The target was a VapC family toxin from a bacterial type II toxin-antitoxin system.

Target sequence: MKTYLIDTHIFIWAILENPKLSEKIVMLLKDTDNQIFVSQVSLFEIAIKQRLNKLPNFDISINELVEKIELVDFKILPIKNEHINTYNTIELVADHRDPFDRLLIATVFQEGITLISADEKFKYYQSQIQIIDNH

Starting minibinder sequence: SEEEEEEEEEDEEEEQEYRKALKKIVEEMMDFVEEELEEDKKKKKKKGKNKEEIEEKVKKKKKEIRELFKKFLKYVIKNFRKENRKRQ

Predicted starting complex, target first:
Amino acid sequence: MKTYLIDTHIFIWAILENPKLSEKIVMLLKDTDNQIFVSQVSLFEIAIKQRLNKLPNFDISINELVEKIELVDFKILPIKNEHINTYNTIELVADHRDPFDRLLIATVFQEGITLISADEKFKYYQSQIQIIDNH
Amino acid sequence: SEEEEEEEEEDEEEEQEYRKALKKIVEEMMDFVEEELEEDKKKKKKKGKNKEEIEEKVKKKKKEIRELFKKFLKYVIKNFRKENRKRQ
């Protein structure tokens, strides 16, 4: 069994069945031998962006998202104390200012799991965490 | 007892350090989101008039965001306290 955490964009694309998801990632997400996590940080980020009208075609409520996560056999990874404490020990890469992404990095570092992401900036962390991109 | 007082002082100190670390993250998240709002505001002002209406909408959205981050902070602190109880 392999364990993965998907970032917020990959999660949104998975829920929408967006064709931007590569065939490789779709196969990883559908494989019943894989455990897929979505962080509570991503749910909070979605809630924020929905209030800001930054996700106009993604108006699914957080409660409905939780139900969808269970339906597709994903799991919600709660925010743990060590994720917060590790956030400040992860070296900041010069152009990476997104604190939601940085907390996800601290999360996968502490959990020892692989991050699935479409964001090219995560490649700068490959010495610290394992990453699968959306190619 | 002395042991109970020492444990309570260590728990209070640990929670204060955790709160400081968490508040820093929350502030960075709020700044990041508010910076995006400011950039959107600048784009809307360049497209037309209604500058006062745009400012008022941005001010209202910033207030809503701050309330959401306050709730998030409370949630994470409550979770910290749960994790500490399990370790005892």

All structures, and all judgments of whether binding rose, fell or held, were computed rather than measured.

Round 1 gave the binder glutamate in place of Lys24, phenylalanine in place of Met29 and leucine in place of Phe80. Predicted affinity stood far below that of the parent sequence, the best design so far, which only an improvement could replace. Met29 had rested against target Pro99, Phe100 and Leu103, where a rigid ring may fit poorly. The variant could not be placed reliably, however, so the cause remained uncertain.

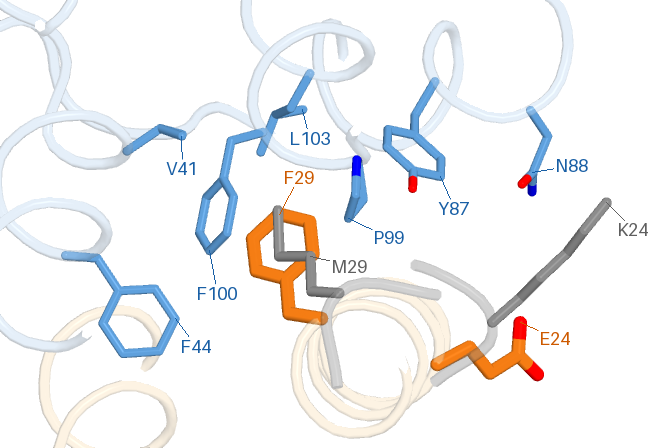
Binder Phe29 and Glu24 near target Asn88, Pro99 and Phe100, with old side chains gray, new ones orange and target residues blue. Only one of the repeated predictions is pictured each time, with dashes for its possible hydrogen bonds; the text follows the consensus of the predictions, so the two can differ.

Round 2 put aspartate in place of Glu36 and leucine in place of Phe72. The computed effect was reduced target engagement. Asp36 gained a salt bridge to target Lys54, while Leu72 kept target Phe44 but lost Ile79. Losing the ring's reach probably outweighed the new charge pair.

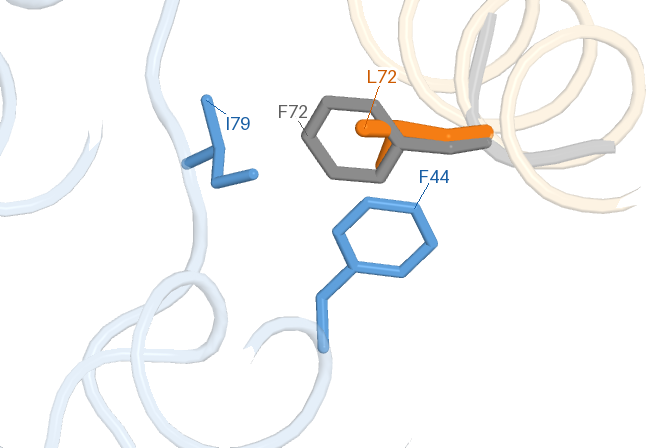
Leucine in place of binder Phe72, beside target Phe44 and Ile79.

In round 3, a binder bearing glutamine in place of Lys24, leucine in place of Lys61 and isoleucine in place of Glu64 was predicted to stick about as well as the parent sequence. Gln24 hydrogen-bonded to target Asn88 and Ile64 met target Arg51, but position 61 lost its hydrogen bond to that arginine's backbone. Gains and loss may have cancelled, and nothing was kept.

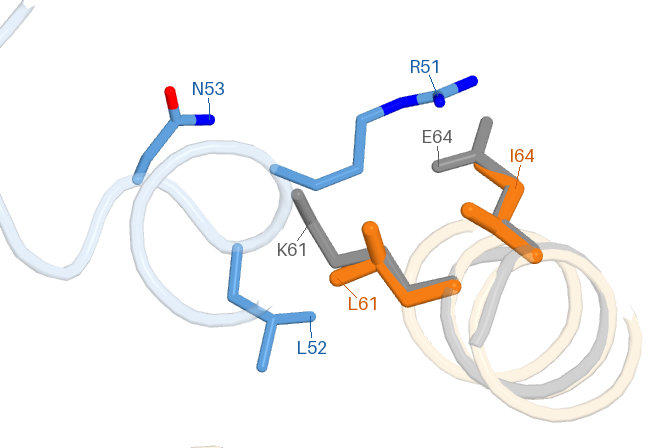
Binder Leu61 and Ile64 near target Arg51, Leu52 and Asn53.

The round 4 variant, with arginine in place of Phe32 and glutamate in place of Asp40, was expected to bind far worse. Glu40 preserved the salt bridge to target Lys54. Phe32 had covered target Arg97, Asp98, Pro99 and Phe100, whereas arginine reached only Pro99, suggesting that a flexible, charged chain could not replace the broad ring.

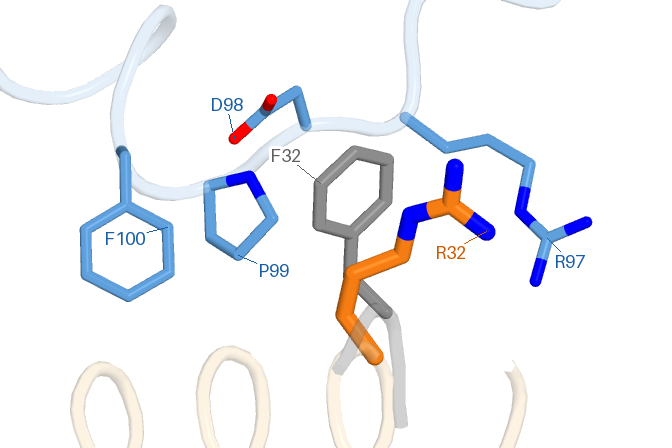
Arginine in place of binder Phe32, beside target Arg97 to Phe100.

Round 5 introduced glutamine in place of Lys24 and tyrosine in place of Phe32. Modelled binding became neither clearly stronger nor weaker. Gln24 again hydrogen-bonded to target Asn88, and Tyr32 retained target Asp98 and Pro99 but lost Arg97 and Phe100. Another aromatic ring seemed tolerable, although the new bond may have masked a cost.

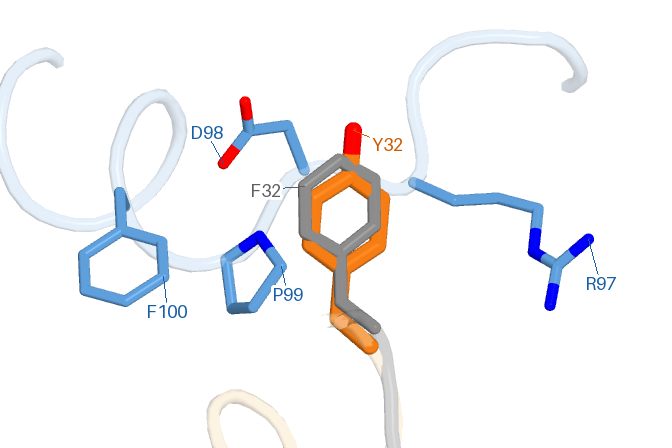
Tyrosine in place of binder Phe32, beside target Arg97 to Phe100.

Round 6 combined arginine in place of Phe32, proline in place of Phe72 and threonine in place of Glu83. Judged against the parent sequence, the predicted hold was far looser. No trustworthy arrangement of the complex emerged. Both interface rings were gone, and proline, lacking a backbone amide hydrogen, may also have disrupted the binder's second helix.

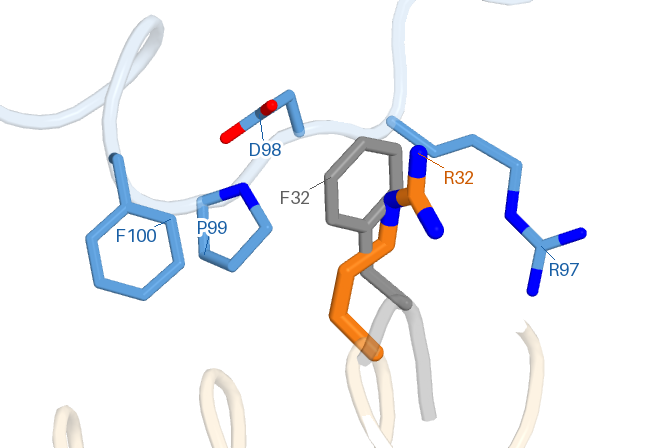
Arginine in place of binder Phe32, with target Arg97 to Phe100.

After round 7 put histidine in place of Glu28 and glutamine in place of Ile65, predicted affinity stood below that of the parent sequence. His28 kept the hydrogen bond to target Tyr87 but lost contact with Pro99 and the salt bridge to Arg102, which pointed to a role for the negative charge. Gln65 still touched target Leu52, though a polar amide presumably suited it less.

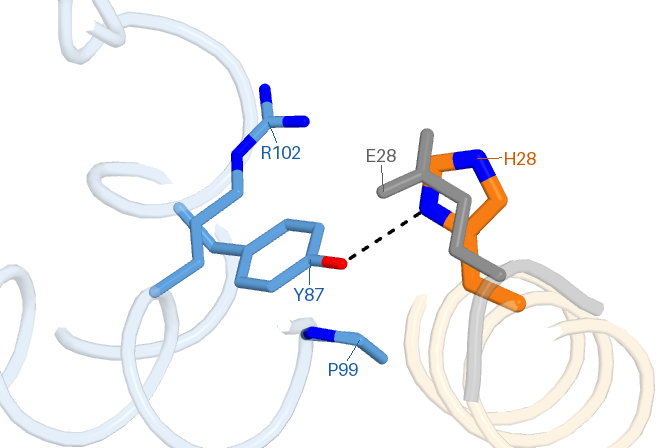
Histidine in place of binder Glu28, near target Tyr87, Pro99 and Arg102.

Round 8 paired aspartate in place of Glu36 with isoleucine in place of Glu64. The computed effect was improved engagement, and this variant became the parent sequence. Asp36 formed a salt bridge with target Lys54, which glutamate had only grazed. Ile64 lay against target Arg51, plausibly along its hydrocarbon stem, where Glu64 had made no lasting contact. Together these apparently outweighed binder Leu37 leaving target Leu52.

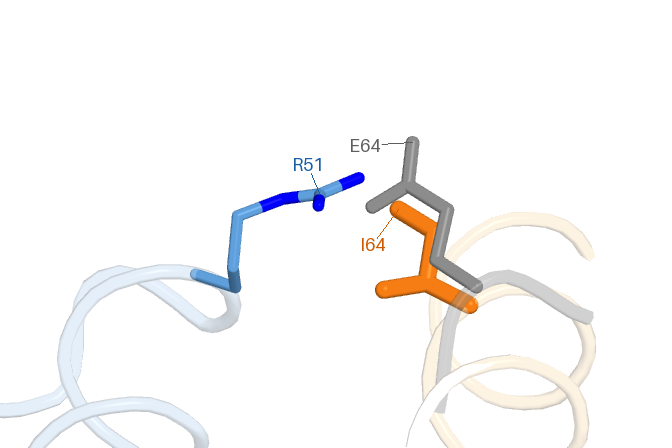
Isoleucine in place of binder Glu64, beside target Arg51.

In round 9, a binder bearing asparagine in place of Lys24, tyrosine in place of Ile25 and asparagine in place of Leu37 was predicted to stick far worse than the new parent sequence. Tyr25 reached more of the target, even hydrogen-bonding to the Pro99 backbone, but binder Tyr18, Glu28 and Met29 lost target Ile84, Pro99 and Leu103, respectively. The large ring may have displaced its neighbors. Position 24 also let go of target Asn88.

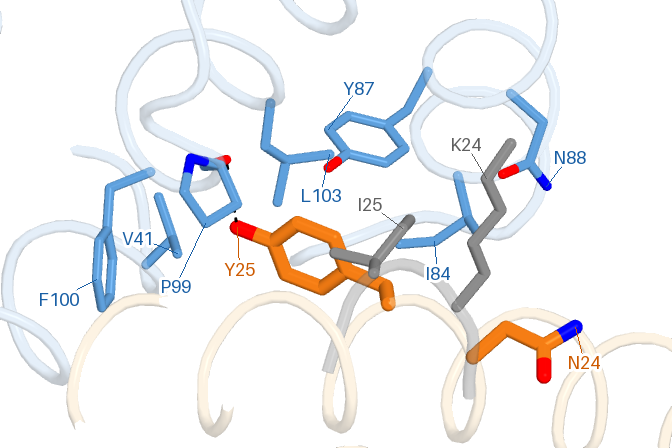
Binder Tyr25 and Asn24 near target Ile84, Tyr87, Asn88 and Pro99.

The round 10 variant, with threonine in place of Ala21, phenylalanine in place of Met29 and valine in place of Lys61, was expected to bind far worse. Its position on the target was unresolved, as in round 1. The shared Phe29 suggested that the patch around target Phe100 preferred flexible methionine, although neither round isolated that substitution.

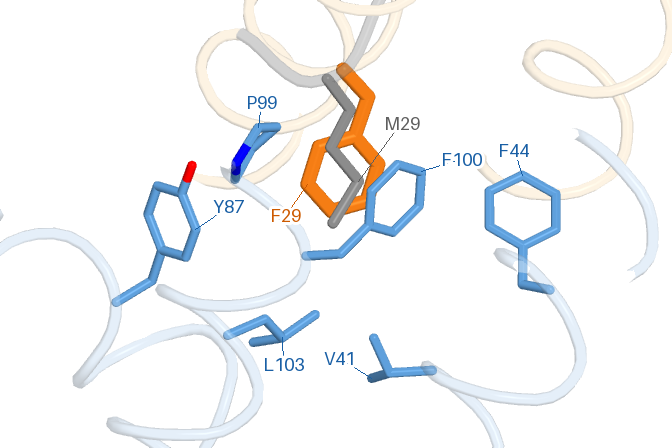
Phenylalanine in place of binder Met29, near target Pro99, Phe100 and Leu103.

Round 11 introduced valine in place of both Leu22 and Ile65, and tyrosine in place of Phe69. Modelled binding became weaker. All three kept their target partners, respectively Ile84, Leu52, and Phe44 with Ile48, so the contacts did not explain the decline. Shorter chains and an added hydroxyl may have suited these nonpolar surfaces less well.

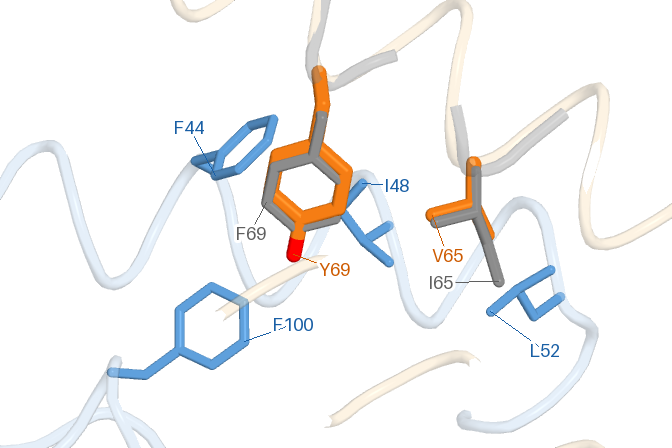
Binder Tyr69 and Val65 near target Phe44, Ile48 and Leu52.

Round 12 put isoleucine in place of Phe69 and leucine in place of Phe80. Against the parent sequence, the predicted hold was far looser. Leu80 kept target Asn81 and added Lys80, but Ile69 lost target Ile48, retaining only Phe44. Contacts along the binder's first helix also shifted, so removing the rings may have changed how the whole binder sat.

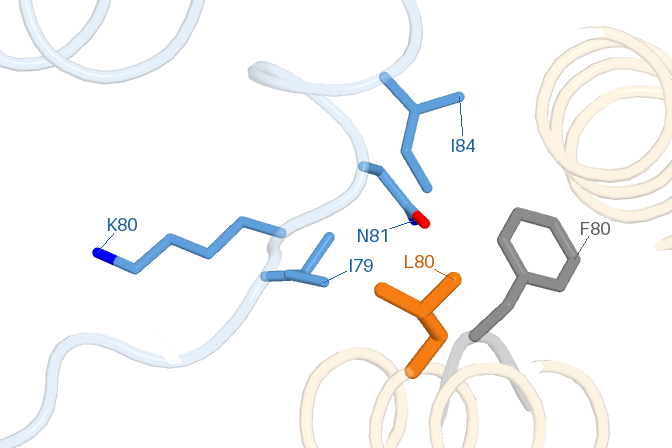
Leucine in place of binder Phe80, near target Lys80 and Asn81.

Round 13 brought aspartate in place of both Glu28 and Glu83, and serine in place of Tyr75. Predicted affinity stood below that of the parent sequence. Asp28 preserved its contacts, but Ser75 lost the hydrogen bond to target Gln40, and Asp83 lost its packing and hydrogen bonds around target Lys80 and Asn81. These last two side chains were probably too short.

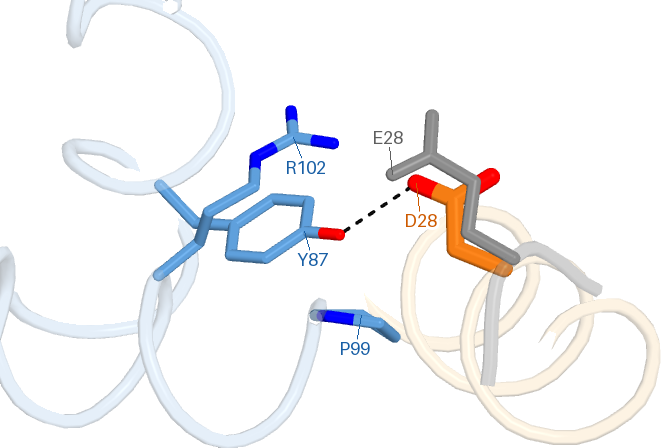
Aspartate in place of binder Glu28, near target Tyr87, Pro99 and Arg102.

Round 14 combined phenylalanine in place of Tyr18, aspartate in place of Glu28 and glutamate in place of Asp36. Computed engagement was comparable to that of the parent sequence, which was retained. Phe18 still lay against target Asn81 and Ile84 without tyrosine's hydrogen bond, Asp28 kept its partners, and Glu36 gave up the bridge to target Lys54. Either the losses mattered little, or binder Ile25 compensated by reaching target Leu103.

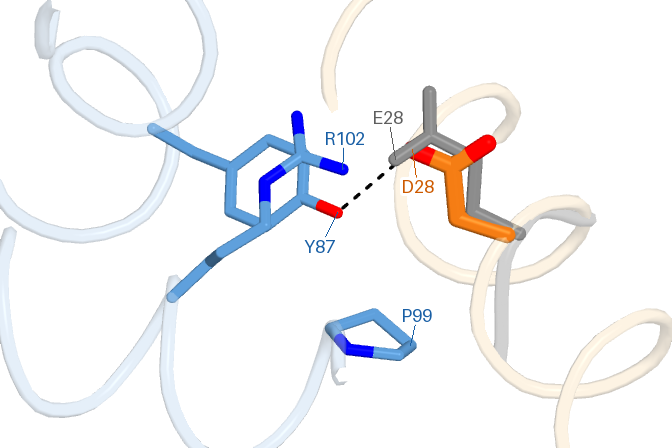
Aspartate in place of binder Glu28, with target Tyr87, Pro99 and Arg102.

In round 15, a binder bearing tyrosine in place of Phe32 and isoleucine in place of Phe72 was predicted to stick far worse. Tyr32 lost target Phe100, Ile72 traded target Ile79 for Ile48, and binder Phe69 slipped off target Phe44. Because Tyr32 had been tolerated in round 5, position 72 seemed the likelier cause.

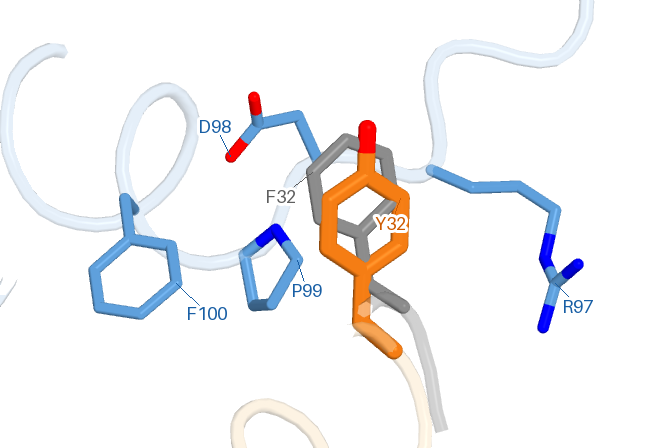
Tyrosine in place of binder Phe32, with target Arg97 to Phe100.

The round 16 variant, with valine in place of Ala21, tyrosine in place of Ile25 and glutamate in place of Asn84, was expected to bind worse. Val21 settled against target Ile84 and Tyr25 again extended its reach, but binder Met29 lost target Leu103, and binder Glu83 lost its hydrogen bonds to target Asn81. Bulk at position 25 again seemed to come at other residues' expense.

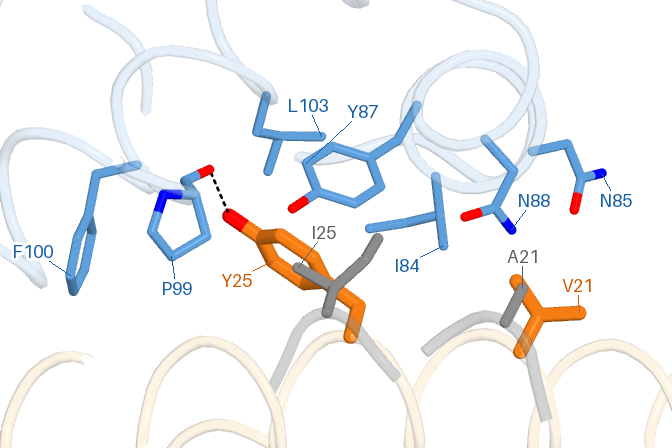
Binder Tyr25 and Val21 near target Ile84, Tyr87, Pro99 and Leu103.

Round 17 introduced tyrosine in place of Leu22, alanine in place of Ile64 and lysine in place of Phe72. Modelled binding became much weaker. Tyr22 and Ala64 kept their partners, but Lys72 lost target Ile79, and binder Tyr75 and Asn79 lost their hydrogen bonds to the target. A charge beside nonpolar target Phe44 may have unsettled this stretch of helix.

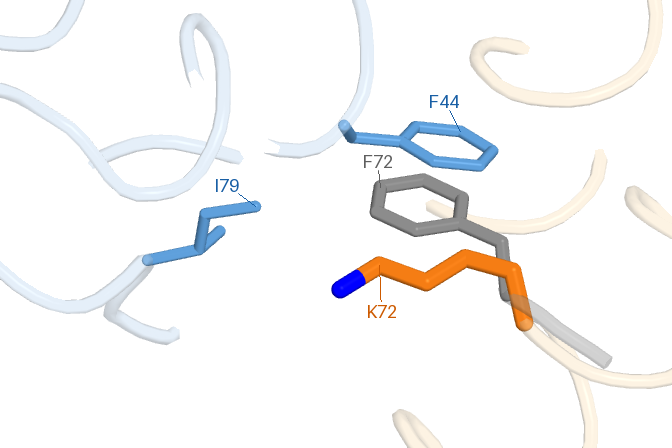
Lysine in place of binder Phe72, beside target Phe44 and Ile79.

Round 18 put valine in place of Ile25, aspartate in place of Glu28 and leucine in place of Asn79. Judged against the parent sequence, the predicted hold was firmer, and all three were kept. Val25 retained target Ile84 and Tyr87, while Asp28 preserved its bonds and also leaned against Tyr87. Leu79 exchanged a hydrogen bond to the backbone of target Ile79 for nonpolar contact with that residue, and binder Asn84 gained a hydrogen bond to target Asn81. Better hydrophobic packing may have helped, but no single substitution could be credited.

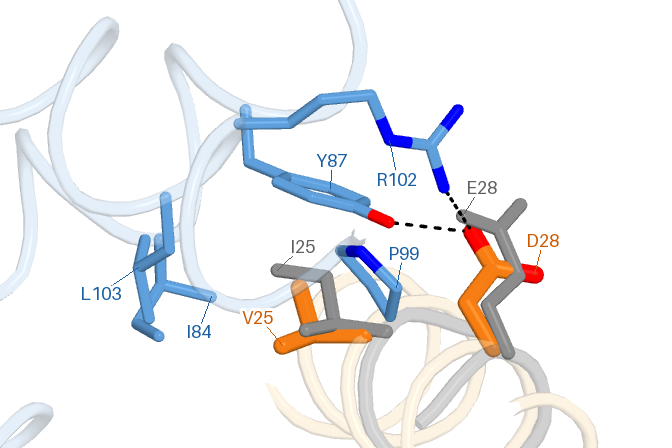
Binder Asp28 and Val25 near target Ile84, Tyr87, Pro99 and Arg102.

The best design overall, predicted to bind better than the start, carried Val25, Asp28, Asp36, Ile64 and Leu79: SEEEEEEEEEDEEEEQEYRKALKKVVEDMMDFVEEDLEEDKKKKKKKGKNKEEIEEKVKKKKKIIRELFKKFLKYVIKLFRKENRKRQ

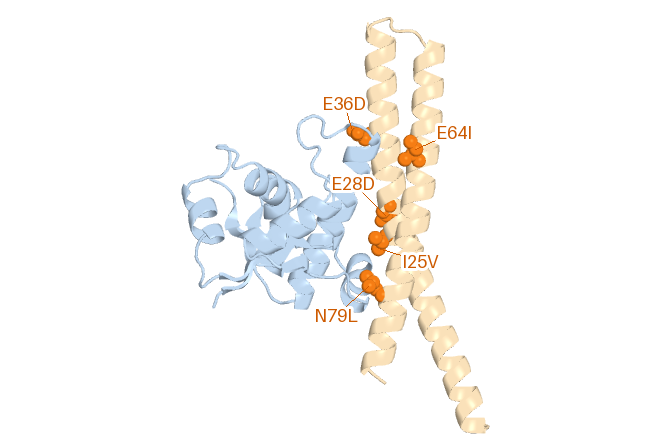
The final complex, with the target pale blue, the binder pale orange and side chains differing from the start as orange spheres.

On the binder's first helix, the predictions favored a compact nonpolar residue at 25 against target Ile84 and Tyr87, an acid at 28 for target Tyr87 and Arg102, and methionine at 29 with an aromatic ring at 32 around target Pro99 and Phe100. Aspartates at 36 and 40 complemented target Lys54. On the second helix, they favored phenylalanines at 69 and 72 over target Phe44, Ile48 and Ile79, aliphatic chains at 64 and 79 against target Arg51 and Ile79, and polar groups at 75 and 83 with enough reach for target Gln40 and Asn81. Since substitutions always came in groups, the cautions remained inferences: avoid bulky rings at 25 and 29, loss of the charge at 28, shortening at 75 and 83, and nonaromatic residues at 32, 69 and 72.